Fitting a minibinder to a bacterial cation transporter

A tryptophan sits among the leucines and isoleucines of this bacterial cation transporter, marking a broad, oily binding site beside a sheet studded with charged side chains. The starting design, a 72-residue minibinder, laid its first helix along the oily surface, paired a short strand with the sheet, and rested its acidic second helix against the target's arginines.

Target sequence: MMNQYTHEEVVDVFLDHIRYLAIVHHVTGRIRVKAGWDAVKTLAKTGTSEIERVIGMIPGIHDYRVNKKALSVVIEYDPAVLPFSLWEDVGRLKDYPLHRDEVRERLLAILQGDKGGE

Starting binder: PSFFSSMSPRALRAFLLLFPRAIIKAIYAALNRDDGGDPYVRYRKPGAPAPTAEDERQDAENDARDDAEARQ

Predicted structure:
């Protein structure tokens, strides 16, 4: 169970790691994501996690396929669970620093629940 | 607009925590597998529909595009 992290840590780690991934192609239900070799070397330090199990824990993911030469993954997903706009907003994060702060606040609000009933 | 609002907080937490790491680890694990030189490694969820012949044809076209982009 990966429950040792605060909401802030989860969001900040996500935002830090996602900038190493780039959307190469995206149509509804099917997205190609590419990583740089430096990111793979730096961020793949923990070696014991079962990849199939980890991906199976993410709701909305149906299938994925790694292209080893391109360092890319093609992901088939359910757009009713993971909306197309989610992926597009994620893809814009590295180019728009103000957008990052807005996304961070929205994610924290959802994870912490609605404290003010709003 | 209310993106992320279709996910429960627990499901969103799982996505944020796991997705970027899963992608990077999947690439790393695929690069370290001794699988006879197959350039592609697939991880299909149990119960997912088998690909159709059209799916496989589209995959081949998409793989060719990925390979061309990798040479840049």
């Amino acid at each position: 169970m990966m429950n040792q992290y605060t909401h802030e840590e989860v969001v900040d780690v996500f935002l830090d790691h996602i900038r190493y991934l780039a959307i190469v192609h995206h149509v509804t239900g099917r997205i190609r994501v590419k990583a740089g070799w430096d990111a793979v070397k730096t961020l793949a330090k923990t070696g014991t996690s079962e990849i199939e199990r980890v991906i199976g824990m993410i709701p909305g993911i149906h299938d994925y396929r790694v292209n080893k030469k391109a360092l890319s993954v093609v992901i088939e997903y359910d757009p009713a669970v993971l909306p197309f706009s989610l992926w597009e907003d994620v893809g814009r994060l590295k180019d728009y620093p103000l957008h990052r702060d807005e996304v961070r606040e929205r994610l924290l609000a959802i994870l912490q629940g609605d404290k003010g009933g709003e | 607009p209310s993106f992320f609002s279709s996910m429960s907080p627990r499901a969103l937490r799982a996505f944020l925590l796991l997705f970027p790491r899963a992608i990077i680890k999947a690439i790393y694990a695929a690069l370290n597998r001794d699988d006879g030189g197959d350039p592609y490694v697939r991880y299909r969820k149990p119960g997912a529909p088998a690909p159709t012949a059209e799916d496989e044809r589209q995959d081949a076209e998409n793989d060719a595009r990925d390979d061309a982009e990798a040479r840049q």

Every structure and outcome here was computed by prediction, and none was measured. Each variant made swaps in the baseline, meaning the best binder up to that point.

With I27->V + V41->L, the binder was predicted to hold the target about as tightly as before. In the first helix, the shorter valine kept target V40 and L71 but no longer reached V73. On the strand, leucine lost its contact with target K68 while preserving the backbone hydrogen bond to V66. Neither swap was kept.

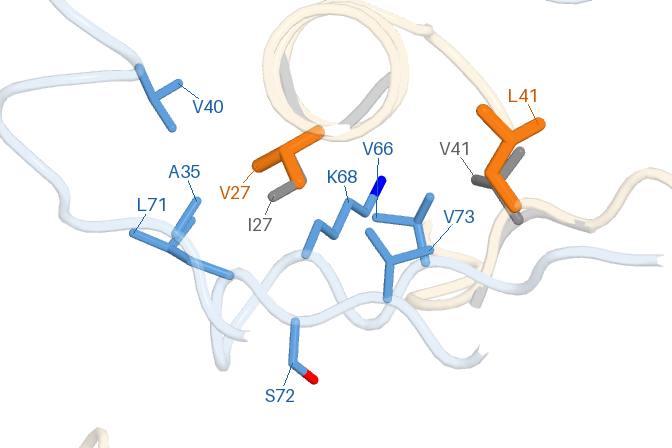
I27->V + V41->L near target V40, V66, K68 and V73, with old side chains gray, new ones orange and target residues blue. Each close-up shows one of several predicted models, with close polar atoms joined by dashes; only those that persist from model to model count as bonds in the text.

Predicted affinity after F19->K + Y43->I decreased, and the baseline stood. Binder F19 had nestled among target I18, I58, I75 and the tryptophan W87, while binder Y43 lay against target Y64 and V66. The variant could not be placed reliably, so its contacts were unknown. Burying a charged lysine was a plausible cause, though losing the tyrosine ring may also have mattered.

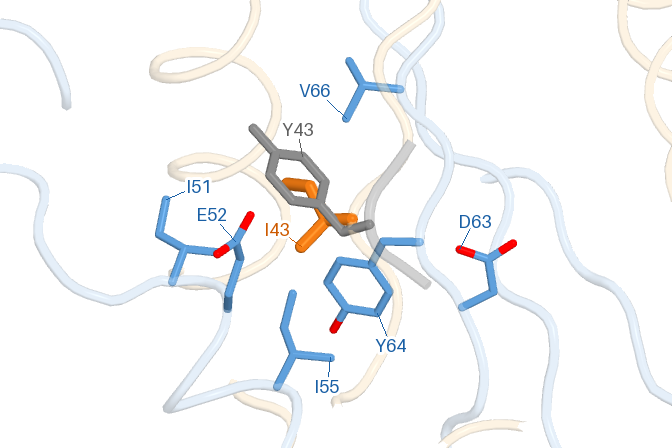
Y43->I beside target I55, Y64 and V66.

Following L18->I, the target was expected to be bound about as well as by the baseline, which stayed. This first-helix leucine had touched target M2, V54, M57 and I58, whereas isoleucine reached only I58. The lost contacts may have been worth little, or offset by new ones near the binder's N-terminus.

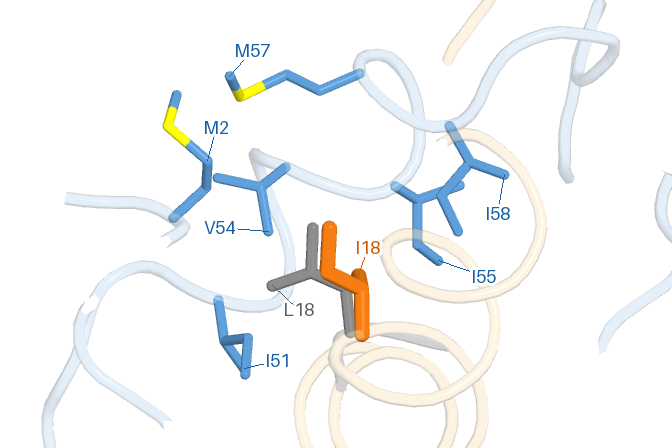
L18->I with target M2, V54, M57 and I58.

Adopting A48->R + D66->E tightened the predicted hold. The loop alanine had only grazed target H62, but arginine lay against it and formed a salt bridge with target E76. In the second helix, glutamate kept the salt bridge to target R32, packed against R32 and A70, and added hydrogen bonds to N67 and S72. Extra reach probably helped at one or both positions, and both swaps entered the baseline.

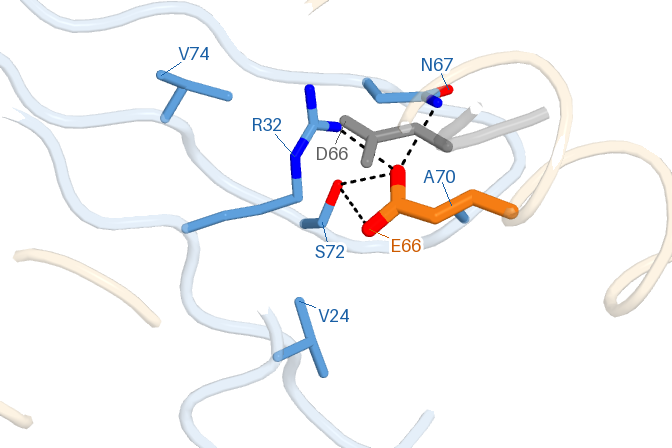
D66->E among target R32, N67, A70 and S72.

Computed affinity after I27->W + N62->E fell, so the pair was dropped. Tryptophan retained the isoleucine's partners and also met target L21, V33, K34, A35 and S72, which may have meant crowding more than a good fit. In the second helix, glutamate traded packing against target H25 and R32 for a salt bridge to R32. Either swap could have been responsible.

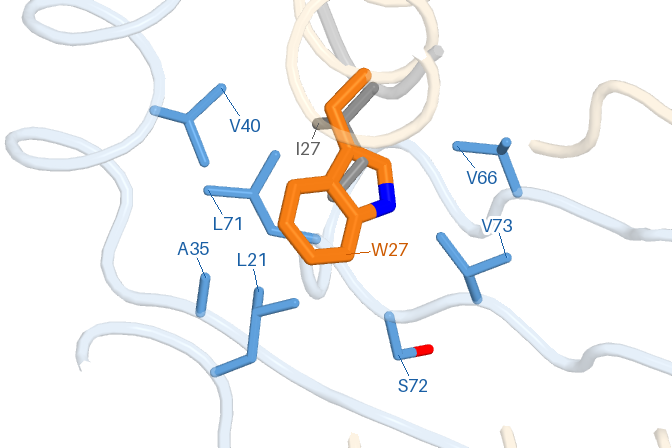
I27->W amid target L21, A35, V40, L71 and V73.

After K25->F + K45->M, modelled binding roughly matched the baseline, and neither was retained. In the first helix, phenylalanine gave up a hydrogen bond to the backbone of target T46 and gained packing against A44 and I51. The loop methionine lost hydrogen bonds to target I61 and D63 but paired with the backbone of H62. The exchanges may simply have balanced.

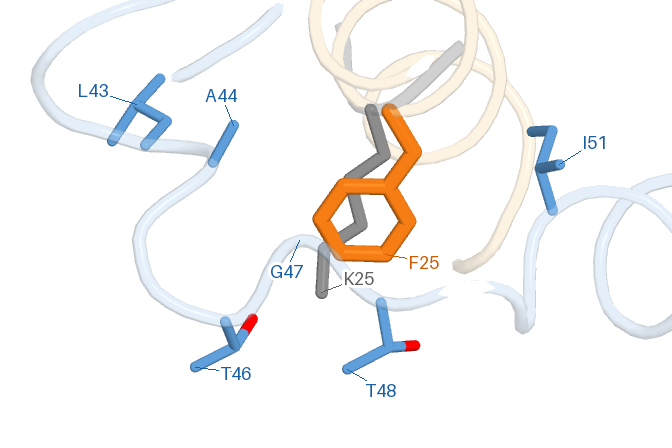
K25->F near target A44, T46, G47 and I51.

With I27->L + R48->A, the target was predicted to be held more weakly, leaving the baseline unchanged. Leucine kept target V40, L71 and V73 and added S72. Alanine still touched target H62 but could not bridge to E76. That missing charge pair was a likely contributor, although the altered shape at binder position 27 could not be ruled out.

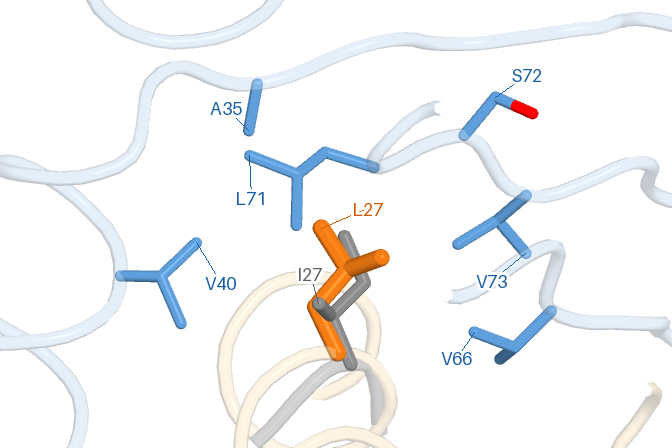
I27->L against target V40, L71, S72 and V73.

Predicted affinity following L18->Y + P39->Q increased, and both swaps were carried forward. Tyrosine added target M57 to the leucine's contacts with V54 and I58. Just before the binder's strand, glutamine preserved the backbone bond to target K68, hydrogen-bonded to N67 and leaned on K69. Its polar side chain plausibly suited this polar edge better than proline, though its effect was not isolated.

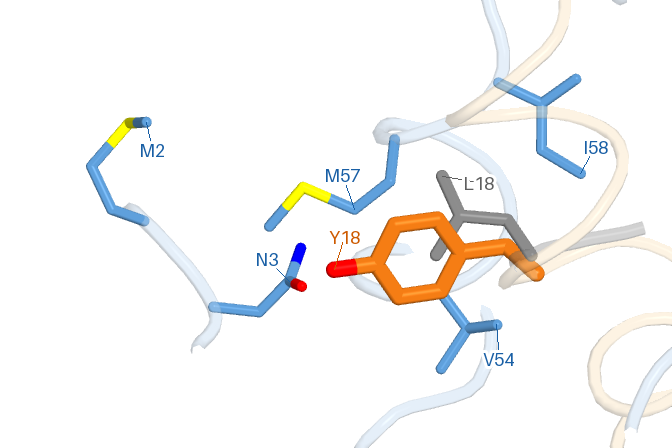
L18->Y beside target V54, M57 and I58.

Following Y40->Q + D59->E, the target was expected to be bound worse than by the baseline. The strand tyrosine had covered target R65 and N67, while glutamine found no lasting partner. In the second helix, glutamate left target R30 and R32 for R65 and came near the negatively charged E76. Lost packing, repulsion or both could explain the decline, and the swaps were discarded.

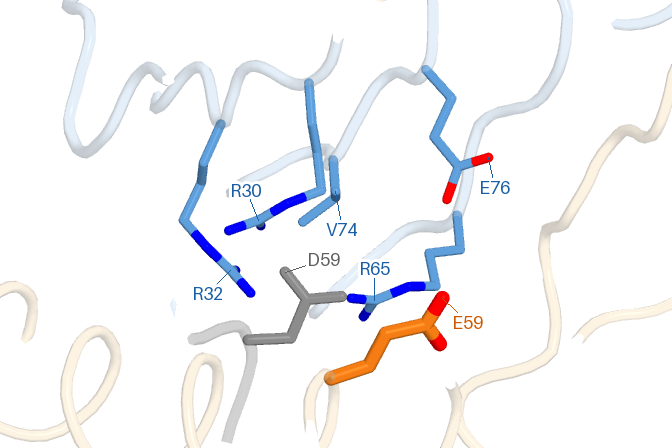
D59->E with target R30, R32, R65 and E76.

The lone swap R42->D strengthened the predicted hold and joined the baseline. The strand arginine had placed a positive charge next to target R65. Aspartate packed against the same residue, and although no salt bridge appeared there, relief of repulsion was the simplest explanation. Nearby, binder R48 gained a salt bridge to target D63, while binder R44 lost its bridge to target E76.

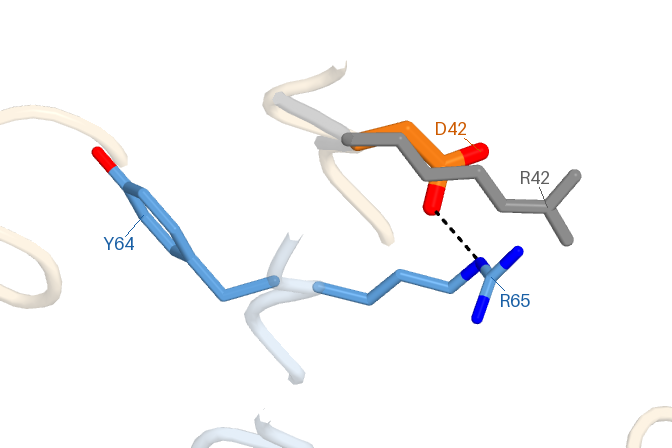
R42->D next to target Y64 and R65.

Computed affinity after F3->I was roughly maintained, and the baseline kept its phenylalanine. That ring, in the N-terminal loop, had touched target L93, V103, R106 and L107, whereas isoleucine met only S85. Binder F4 picked up target R106, suggesting that the loop could shift to compensate.

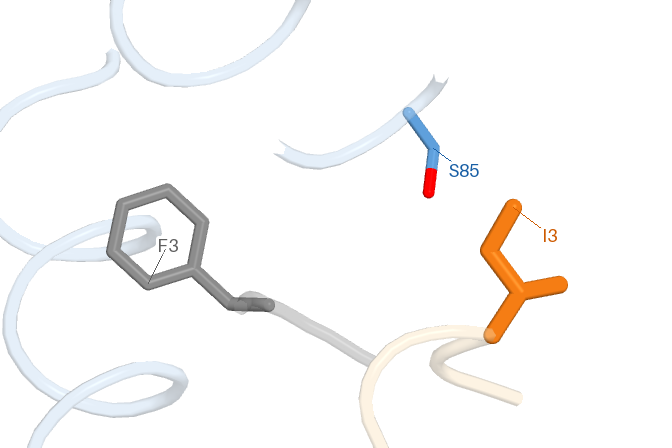
F3->I near target S85, with the old binder laid onto the new pose.

After Q39->P + E66->D, modelled binding was far worse than the baseline's, and both reversions were rejected. Proline kept the backbone bond to target K68 but lost N67 and K69. Aspartate still bridged to target R32 but lost the hydrogen bond to S72. Both changes loosened contacts around the same turn of the target, which may explain the size of the drop.

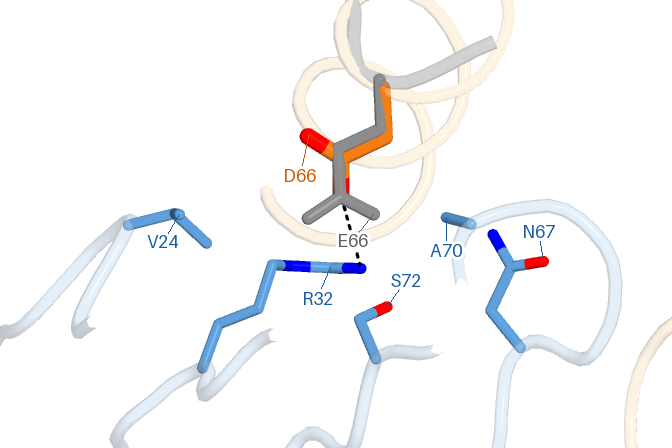
E66->D among target R32, N67, A70 and S72.

With Y18->L + A70->L, the target was predicted to be held more tightly, making this the new baseline. The restored leucine touched only target I58, giving up M2, V54 and M57. Near the end of the second helix, the other leucine settled against target K69, which alanine had scarcely reached. Packing along that lysine's carbon chain may have helped, but the two swaps were not tested separately.

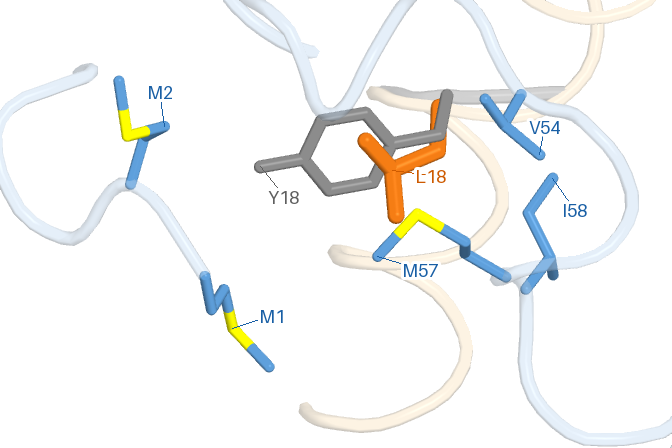
Y18->L with target M2, V54, M57 and I58.

Predicted affinity following L18->W + K25->H stayed about level, so neither was taken up. Despite its bulk, tryptophan touched only target I58, as leucine had. Histidine exchanged contact with target E52 and a hydrogen bond to the A44 backbone for packing against I51. Both binder positions appeared tolerant.

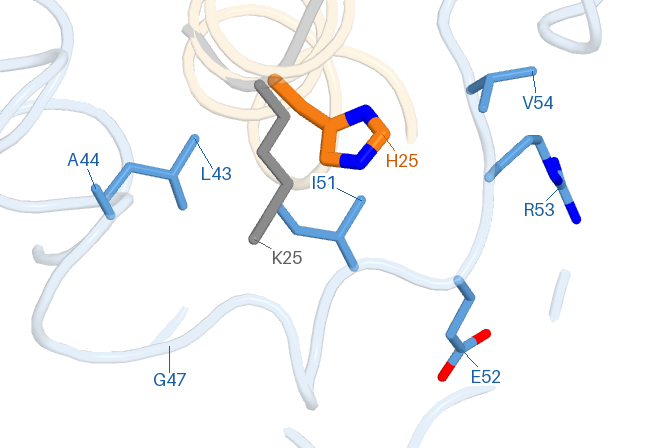
K25->H near target A44, I51 and E52.

Following L31->Y + D55->S, the target was expected to be bound less well, and the baseline remained. The first-helix leucine had fitted among target W37, K68 and L71, but tyrosine kept only W37. In the second helix, serine still touched target R30 without the charge needed for a salt bridge. Either loss could have weakened the interface.

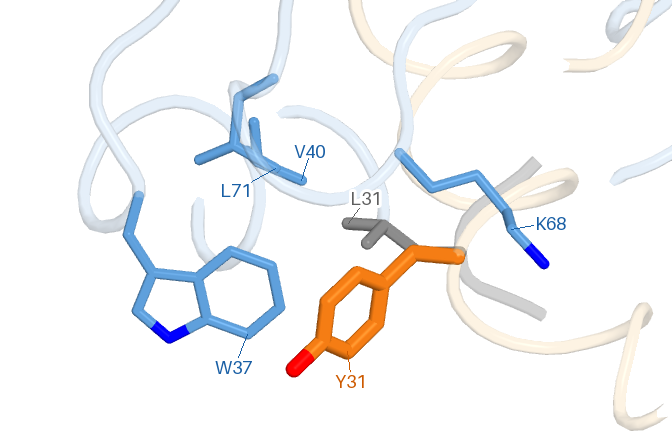
L31->Y beside target W37, K68 and L71.

Introducing R65->L left the predicted hold about the same, and the swap was not kept. This arginine in the binder's second helix had only brushed target V24, and leucine made no consistent contact, so there was probably little to lose.

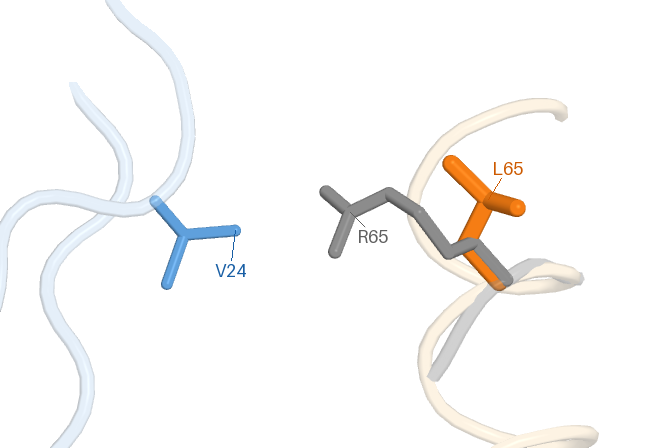
Binder R65->L near target V24.

Computed affinity after M7->V + I23->H dropped sharply, and the variant was set aside. The loop methionine had rested on target L86, and the first-helix isoleucine among target L21, I55, V73 and I75. No dependable arrangement emerged for the new complex. A polar histidine in such greasy surroundings was the likelier culprit, though shortening the methionine may have contributed.

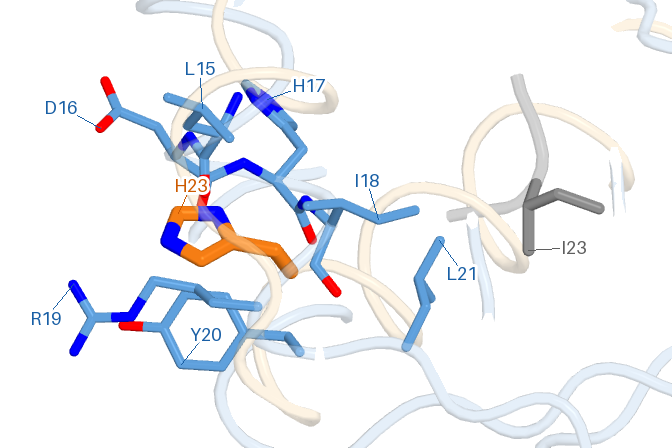
I23->H near target H17, I18 and L21, with the variant laid onto the earlier design's pose.

The best design overall was therefore the one produced by Y18->L + A70->L. It differed from the start by P39->Q + R42->D + A48->R + D66->E + A70->L and was predicted to bind far better.

Final binder: PSFFSSMSPRALRAFLLLFPRAIIKAIYAALNRDDGGDQYVDYRKPGRPAPTAEDERQDAENDAREDAELRQ

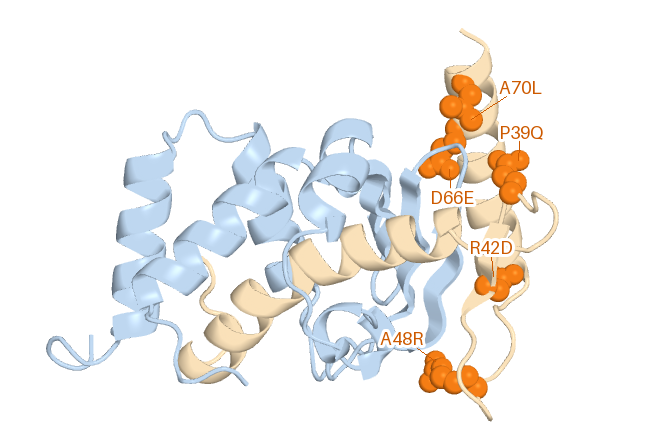
The final complex, with the target pale blue, the binder pale orange and side chains that differ from the start as orange spheres.

Against this target, the predictions favored a hydrophobic first helix, with binder F19, I23, I27 and L31 facing the oily surface. Variants that put charge at 19, polarity at 23 or large rings at 27 or 31 all fared worse, though each carried a second swap. Binder positions 3, 18, 25 and 65 accepted the substitutions tried.

Along the sheet, the predictions favored preserved backbone pairing and well-matched side chains: glutamine at binder 39 and glutamate at 66 for the target's N67 to S72 turn, tyrosine at 40, arginine at 48 for target E76, and leucine at 70 for target K69. They also favored aspartates at binder 42, 55 and 59, facing the target's arginines. The things to avoid were shortening the side chains that reach the turn and, in the most direct comparison, placing a positive charge beside target R65.